The target was the bacterial DNA sulfur modification protein DndE: MRLRATPQSRRATSGSKWSSLMLPKRLRISKGATDNLKMLKGRTGLTPNLICRMALLLSLEDGPKGGLRNVEDLGSEFNSPTLFGEFAFLFESLIRQVHGELDTRQCAAVIVSHIDDGLERLRKSRSLSDLVQHSGLLSSVE

The starting design was an 89-residue minibinder: EKKAIEEFKNSKEFKEVFAKLLIRVIKKAAKRPGPFGEGLKLILEAIDKGEDAEEFLKKIKKKGDKPAEKAAKKLFKEIKKLKKKKKKK

Modelled complex:
């Protein structure tokens, strides 16, 4: 939202950890993604934040294509510090590496698109174990 | 039973799985053209060699301006911390 130029000095925590130039403060995903998240939460027991982080990573792993969908933003809303947690800088850096420099609105759009794409990849998972398997983590060896 | 399942879902083991995924994606992103491509490769190599952030920064100081150096140092520290989570038992 309103650019970084305004939040710098008005925040009581001006030396704060949250000082992103690209990441939006708030993010609204699609209705479809919201439904997929509810389903996956029920099947895996993971929080929506963790599922979104995995989805975003799986989509980013395949390059920029998953971030270029035209996806509506009428679903659930997230607070970015809560959504990304301690990994906000790493996610921002990955997005910048894959998509280049983006303004906040562009960044929100690619994140929403990547989450939608990643949740599609995960939607067949029936359990936590199954979700880990579909993420390709168990087969990293042998 | 129920309590044990909840503890497993929030356990150290899932954090290791997530750290593995994040490192895998970082490695793939480093192979793509981008502002951090070479930097990410150098960071991963430096950490594997046991270098600290200051040794790494000496290597990249010649290449970047100040904002790029600051970002690279932070990336180094974050990735090193992430690799510790992957190995920590």
């Amino acid at each position: 939202m309103r650019l970084r130029a305004t939040p710098q000095s008005r925040r009581a925590t001006s030396g704060s950890k949250w000082s992103s130039l690209m990441l939006p403060k708030r993010l609204r995903i699609s209705k479809g993604a919201t439904d997929n998240l509810k389903m996956l939460k029920g099947r895996t027991g993971l929080t929506p934040n963790l599922i979104c982080r995995m989805a975003l990573l799986l989509s980013l792993e395949d390059g920029p294509k998953g971030g270029l969908r035209n996806v509506e933003d009428l679903g659930s809303e997230f607070n970015s510090p809560t959504l990304f947690g301690e990994f906000a800088f790493l996610f921002e850096s990955l997005i910048r590496q894959v998509h280049g420099e983006l303004d906040t609105r562009q960044c929100a759009a690619v994140i929403v698109s990547h989450i939608d794409d990643g949740l599609e990849r995960l939607r067949k998972s029936r359990s936590l174990s199954d979700l880990v398997q579909h993420s390709g983590l168990l087969s990293s060896v042998e | 039973e129920k309590k044990a399942i909840e503890e497993f879902k929030n356990s150290k083991e899932f954090k290791e799985v997530f750290a593995k995924l994040l490192i895998r994606v970082i490695k793939k992103a480093a192979k793509r053209p981008g502002p951090f491509g070479e930097g990410l490769k150098l960071i991963l190599e430096a950490i594997d060699k046991g270098e600290d952030a200051e040794e790494f920064l000496k290597k990249i100081k010649k290449k970047g301006d100040k904002p790029a150096e600051k970002a690279a140092k932070k990336l180094f520290k974050e990735i090193k911390k992430l690799k510790k989570k992957k190995k920590k038992k």

The site was mostly helical. The binder's first helix lay along a hydrophobic stretch of the target that included L50, M54, L57 and L137, with the acidic E61 alongside. The binder's next loop and second helix gathered around target Q97, while its fourth helix reached target E86, F89 and L90.

All structures here were modeled, so every effect on binding is a prediction rather than a measurement. Each mutant was built on the best design so far, called the working design, and compared with it.

## Mutant 1: positions 24 and 35

With R24->V + P35->A, predicted affinity fell sharply. Binder R24 had formed a salt bridge with target E61 and hydrogen bonds to the backbone of target S135 and G136, while binder P35 had rested on target R96 and Q97. The mutant could not be placed reliably. Valine cannot replace arginine's polar bonds, a plausible cause, though neither swap was tested alone.

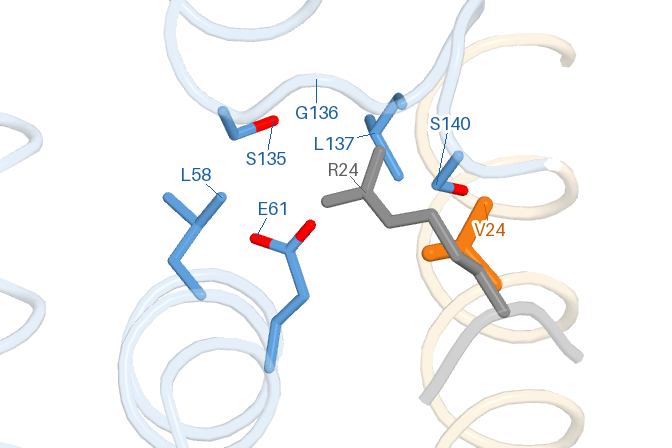
R24->V near target E61, S135 and G136, with the old side chain gray, the new one orange and target residues blue. Throughout, dashed lines are the polar contacts of just the one model drawn; some don't hold up in repeat predictions, and the text doesn't count them.

## Mutant 2: positions 32, 37 and 66

Predicted affinity fell with R32->L + G37->A + K66->L. Binder positions 32 and 37 kept their backbone hydrogen bonds to target Q97, and position 32 traded target G63 for V98. Position 66 had no lasting contact in either form. Elsewhere, binder L75 and E78 lost their packing against target F89 and L90, which may have outweighed the gains.

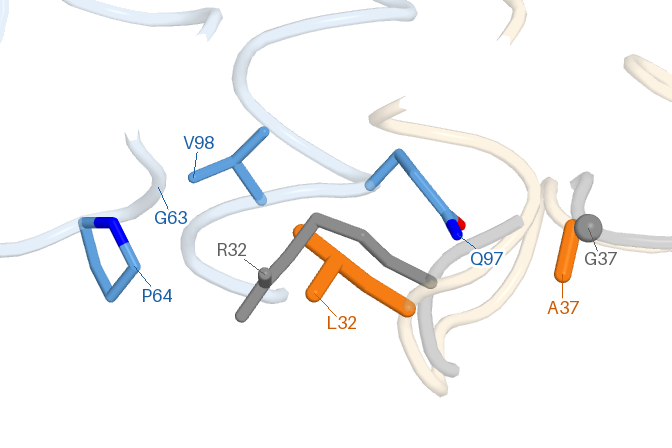
R32->L + G37->A beside target G63, Q97 and V98.

## Mutant 3: positions 29, 35 and 75

The swaps A29->L + P35->L + L75->I lowered predicted affinity. Binder L29 reached target L94 and V98, but L35 gave up proline's contacts with target R96 and Q97, and position 75 moved from target F89 to L90. The binder shifted, and its F36 lost a backbone hydrogen bond to target Q97. New hydrophobic contacts apparently did not make up for the disturbance.

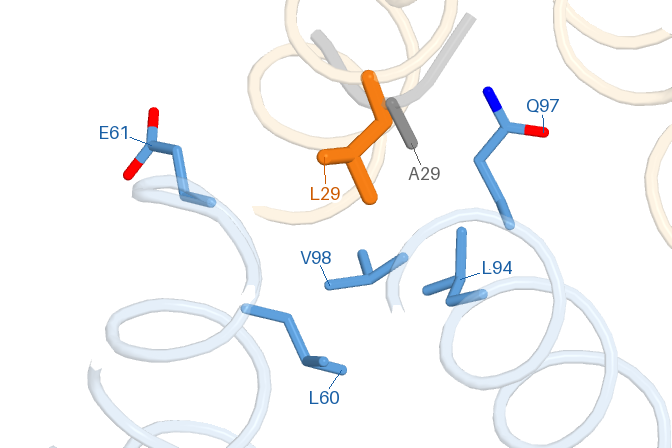
A29->L among target L94, Q97 and V98.

## Mutant 4: positions 18, 20 and 34

A steep fall in predicted affinity followed F18->A + K20->S + G34->A. Binder F18 had nestled against target R53, L57, F87 and F91, whereas alanine reached only target L137. Positions 20 and 34 merely grazed the target before and after. Removing the ring probably left the interface underfilled, although binder F36 also lost its hold on target Q97.

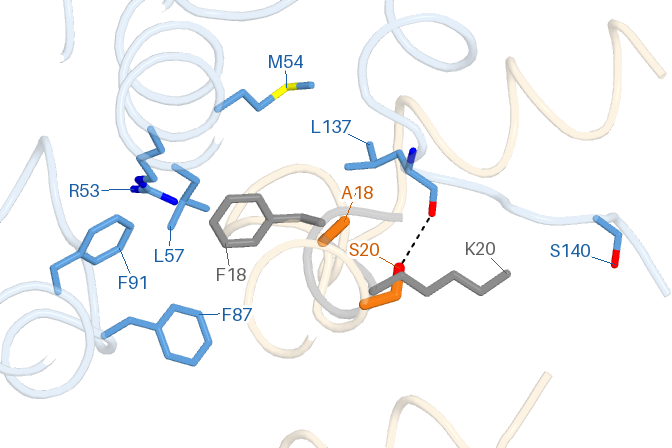
F18->A + K20->S with target R53, L57, F87, F91 and L137.

## Mutant 5: positions 18 and 66

Predicted affinity rose with F18->M + K66->L, and this became the working design. Binder M18 kept contact with target R53 and picked up M54 in place of the ring's other partners. Binder A71 also met target W18, and binder E78 met target F87. Flexible, hydrophobic methionine may fit here more easily than a rigid ring. L66 made no persistent contact, but an indirect contribution remains possible.

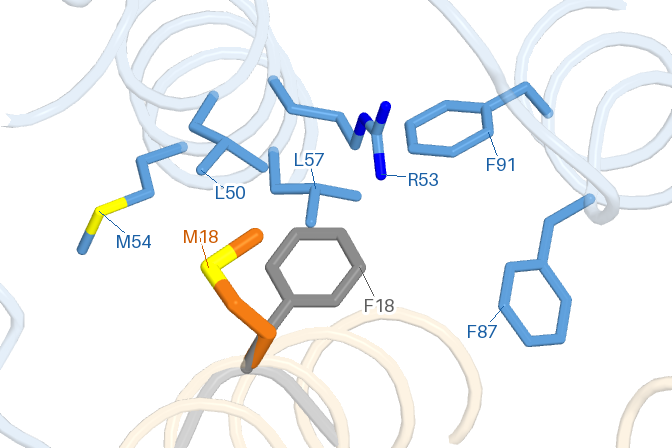
F18->M beside target R53, M54, L57, F87 and F91.

## Mutant 6: positions 37 and 67

G37->A + P67->T sent predicted affinity far down. Binder A37 retained the backbone hydrogen bond to target Q97, and neither residue at position 67 engaged the target consistently, so local contacts explain little. The binder shifted, however, and its fourth helix lost contacts with target W18, F89 and L90. Replacing glycine and proline may have changed the backbone's preferred shape.

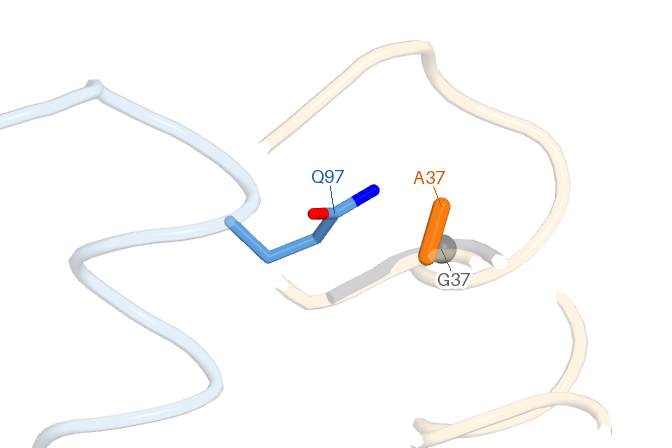
G37->A next to target Q97.

## Mutant 7: positions 37, 70 and 74

For G37->N + K70->W + K74->S, predicted affinity fell. Each new residue found a partner: N37 added a hydrogen bond to target Q97, W70 leaned on target F89, and S74 left F89 for target F87 and the backbone of E86. Yet the binder moved, losing packing at its own I26, A71 and L75. The local gains seem to have cost it the wider fit.

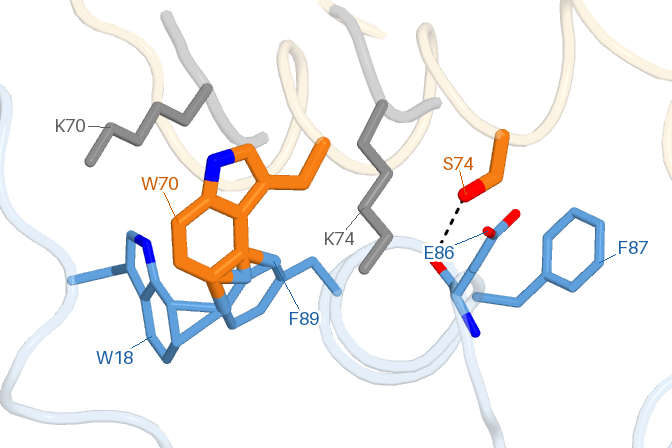
K70->W + K74->S near target E86, F87 and F89, with the old binder overlaid on the new pose.

## Mutant 8: positions 24 and 25

Predicted affinity dropped steeply with R24->E + V25->N, and no dependable binding arrangement emerged. The first swap put a negative charge where arginine had paired with the negative target E61. The second put a polar amide where valine had sat against target L57 and E61. Charge repulsion and lost hydrophobic packing are both reasonable explanations.

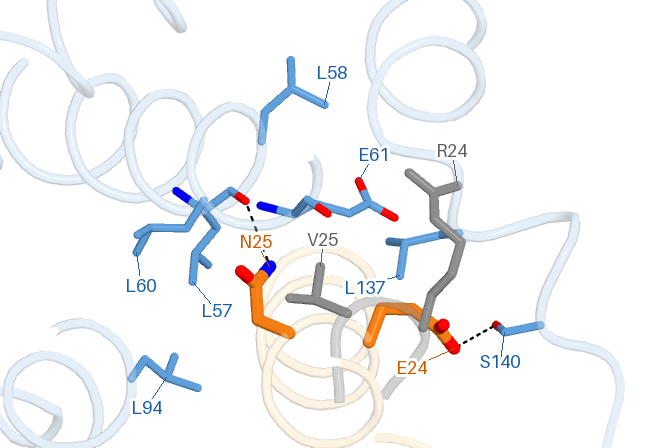
R24->E + V25->N facing target L57, E61 and L137.

## Mutant 9: positions 2, 29 and 32

K2->H + A29->S + R32->N brought a fall in predicted affinity. Binder position 2 had no regular partner either way, and S29 and N32 preserved the backbone hydrogen bonds to target Q97. Nearby, binder K28 lost its salt bridge to target E61. Beyond that, the contacts offer little explanation.

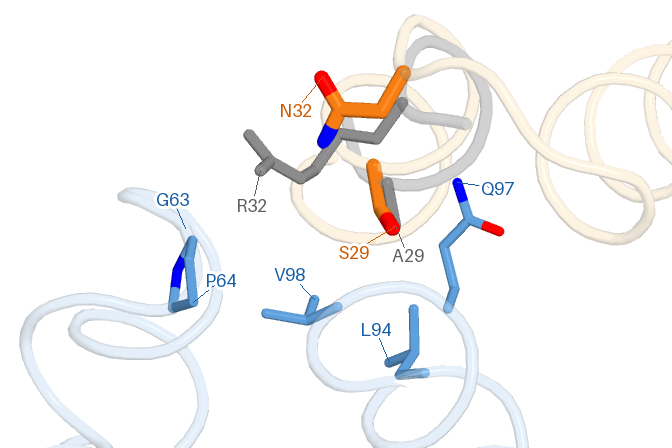
A29->S + R32->N near target G63, L94 and Q97.

## Mutant 10: positions 78 and 81

After E78->Y + K81->Y, predicted affinity fell. Binder Y78 still touched target F87 but lacked glutamate's hydrogen bond to the backbone of target L90. Binder Y81 lost lysine's salt bridge to target E86 and found no stable replacement. Despite its aromatic residues, this part of the target appears to favor well-placed charged partners.

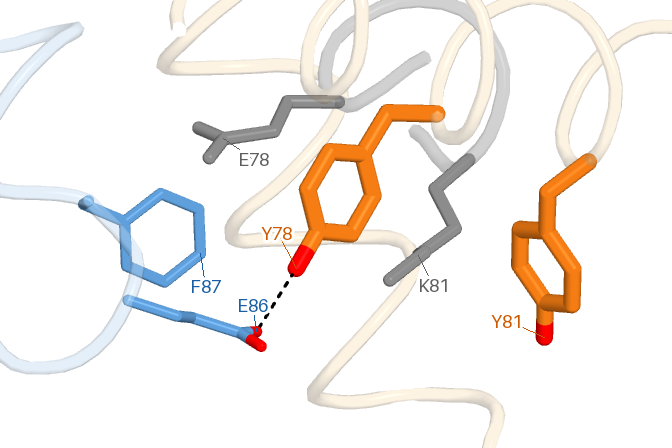
E78->Y + K81->Y beside target E86 and F87, with the old binder overlaid on the new pose.

## Mutant 11: positions 29, 32 and 74

Predicted affinity fell a long way with A29->M + R32->F + K74->H. Binder A29 and R32 had bonded to target Q97 through their backbones, and binder K74 had lain against target F89. The new complex was too uncertain to read contacts from. Greater bulk at position 29 could have crowded the end of the first helix, but any of the swaps might be responsible.

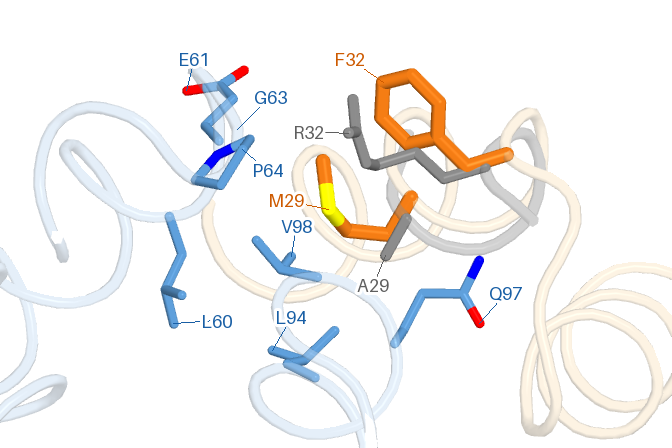
A29->M + R32->F among target E61, L94, Q97 and V98.

## Mutant 12: positions 5, 8 and 26

I5->A + F8->W + I26->R produced a large fall in predicted affinity, with no convincing placement on the target. Previously, binder I5 had brushed target T44, F8 had contacted target L128, and I26 had sat against target L90 and L94. Putting a charge against those leucines was probably costly, and the larger ring at position 8 may have added strain.

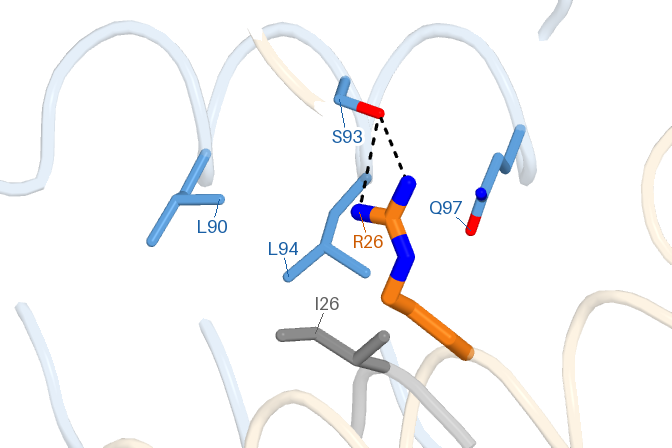
I26->R facing target L90, S93, L94 and Q97.

## Mutant 13: positions 24 and 75

With R24->Y + L75->Y, predicted affinity plunged and the binder's position became uncertain. Tyrosine lacks the positive charge that binder R24 had offered target E61. It is also bulkier and more polar than binder L75, which had fitted against target F89 and L90. Either mismatch could have unsettled the interface.

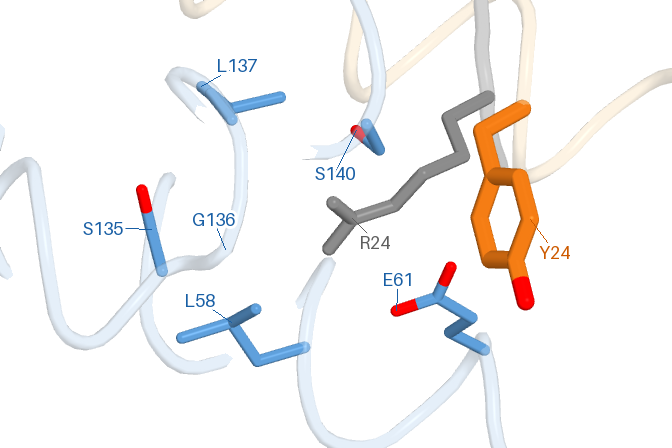
R24->Y near target E61, S135 and G136, with the mutant overlaid on the earlier design's pose.

## Mutant 14: positions 25 and 75

Predicted affinity fell sharply for V25->L + L75->A, again without a trustworthy model of the complex. Binder position 25 grew where it had met target L57 and E61, while position 75 shrank where it had covered target F89 and L90. Both stayed nonpolar, suggesting that size and shape mattered at one or both.

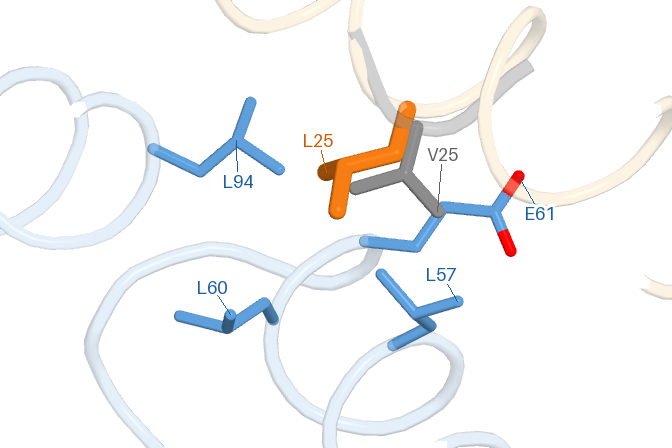
V25->L among target L57, L60, E61 and L94.

## Mutant 15: positions 70 and 78

The pair K70->E + E78->F lowered predicted affinity. Binder position 70, previously unpartnered, gained a salt bridge to target K17 and contact with target F89. Binder F78 stayed against target F87 but could not hydrogen bond to the backbone of target L90. The binder also shifted, shedding contacts at its M18, Q22's predecessor L22, and I26, losses that may have outweighed the new bridge.

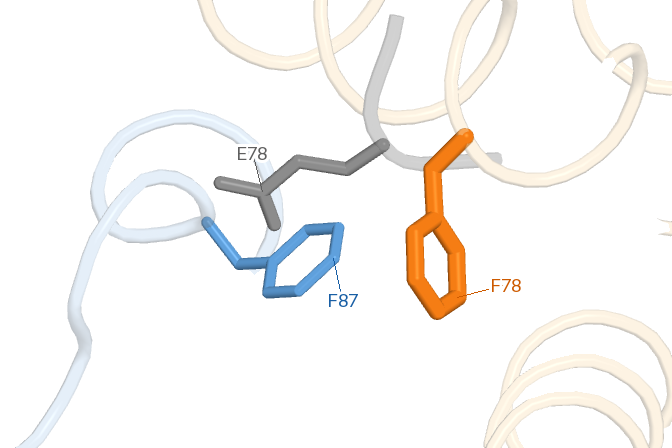
E78->F beside target F87, with the old binder overlaid on the new pose.

## Mutant 16: positions 16, 22 and 71

With E16->K + L22->Q + A71->F, predicted affinity rose, and these swaps joined the working design. Binder K16, like the glutamate before it, made no sustained contact, and Q22 kept leucine's contacts with target L57 and L90. Where binder A71 had touched target W18, F71 spread across target L21, F89, E92 and S93. Binder E78 also gained hydrogen bonds to the backbone of target A88 and F89, though some contacts elsewhere were lost. The ring's broader packing is a plausible contributor, but its effect was not isolated.

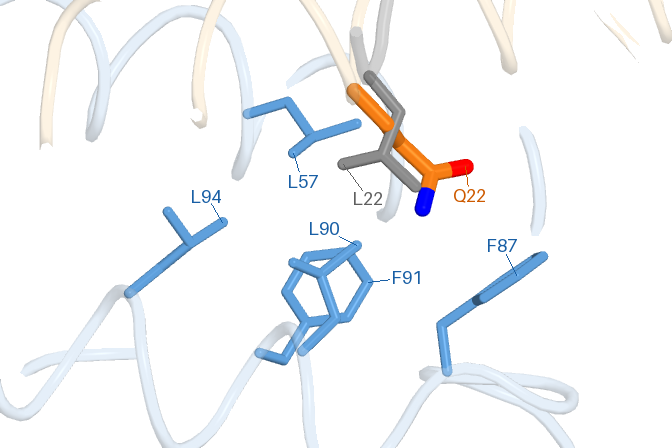
L22->Q among target L57, F87, L90, F91 and L94.

## What this target wants

Mutant 16 was the best design overall: EKKAIEEFKNSKEFKKVMAKLQIRVIKKAAKRPGPFGEGLKLILEAIDKGEDAEEFLKKIKKKGDLPAEKFAKKLFKEIKKLKKKKKKK

It carried E16->K + F18->M + L22->Q + K66->L + A71->F, with a confidently modeled interface and predicted affinity far above the start.

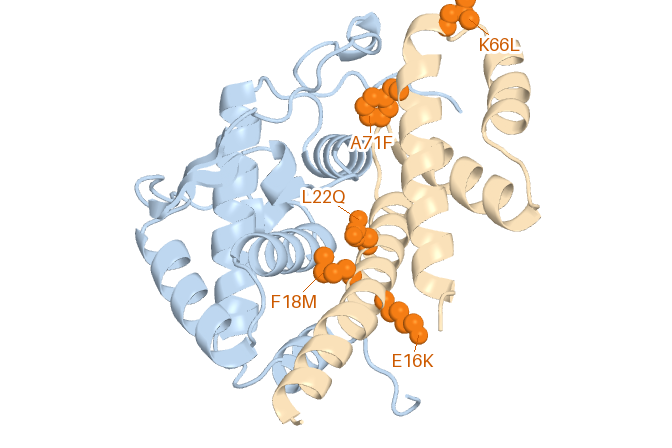
The whole final complex, with the target pale blue, the binder pale orange and side chains that differ from the start as orange spheres.

The predictions favor a first helix with a largely hydrophobic face: binder F14, V17, M18, L21, V25 and I26 against the surface around target M54, L57, L90 and L137. Methionine appears to suit position 18, and glutamine was accommodated at 22. Beside that face, they favor arginine at 24, pairing with target E61 and the backbone of target S135 and G136. Every mutant that replaced it fell sharply in predicted affinity, though each carried another swap.

Around target Q97, the favored pattern is backbone hydrogen bonding from binder A29, R32, F36 and G37, with 29 and 37 kept small. On the fourth helix, it is an aromatic ring at 71, leucine at 75, glutamate at 78 for the backbone of target A88 through L90, and lysines at 81 and 85 for target E86.

As far as combined swaps can show, the predictions argue against trimming binder positions 18 or 75 to alanine, making 25 larger or polar, charging 26, remodeling the turn around target Q97, or trading the charges at binder 78 and 81 for aromatic rings.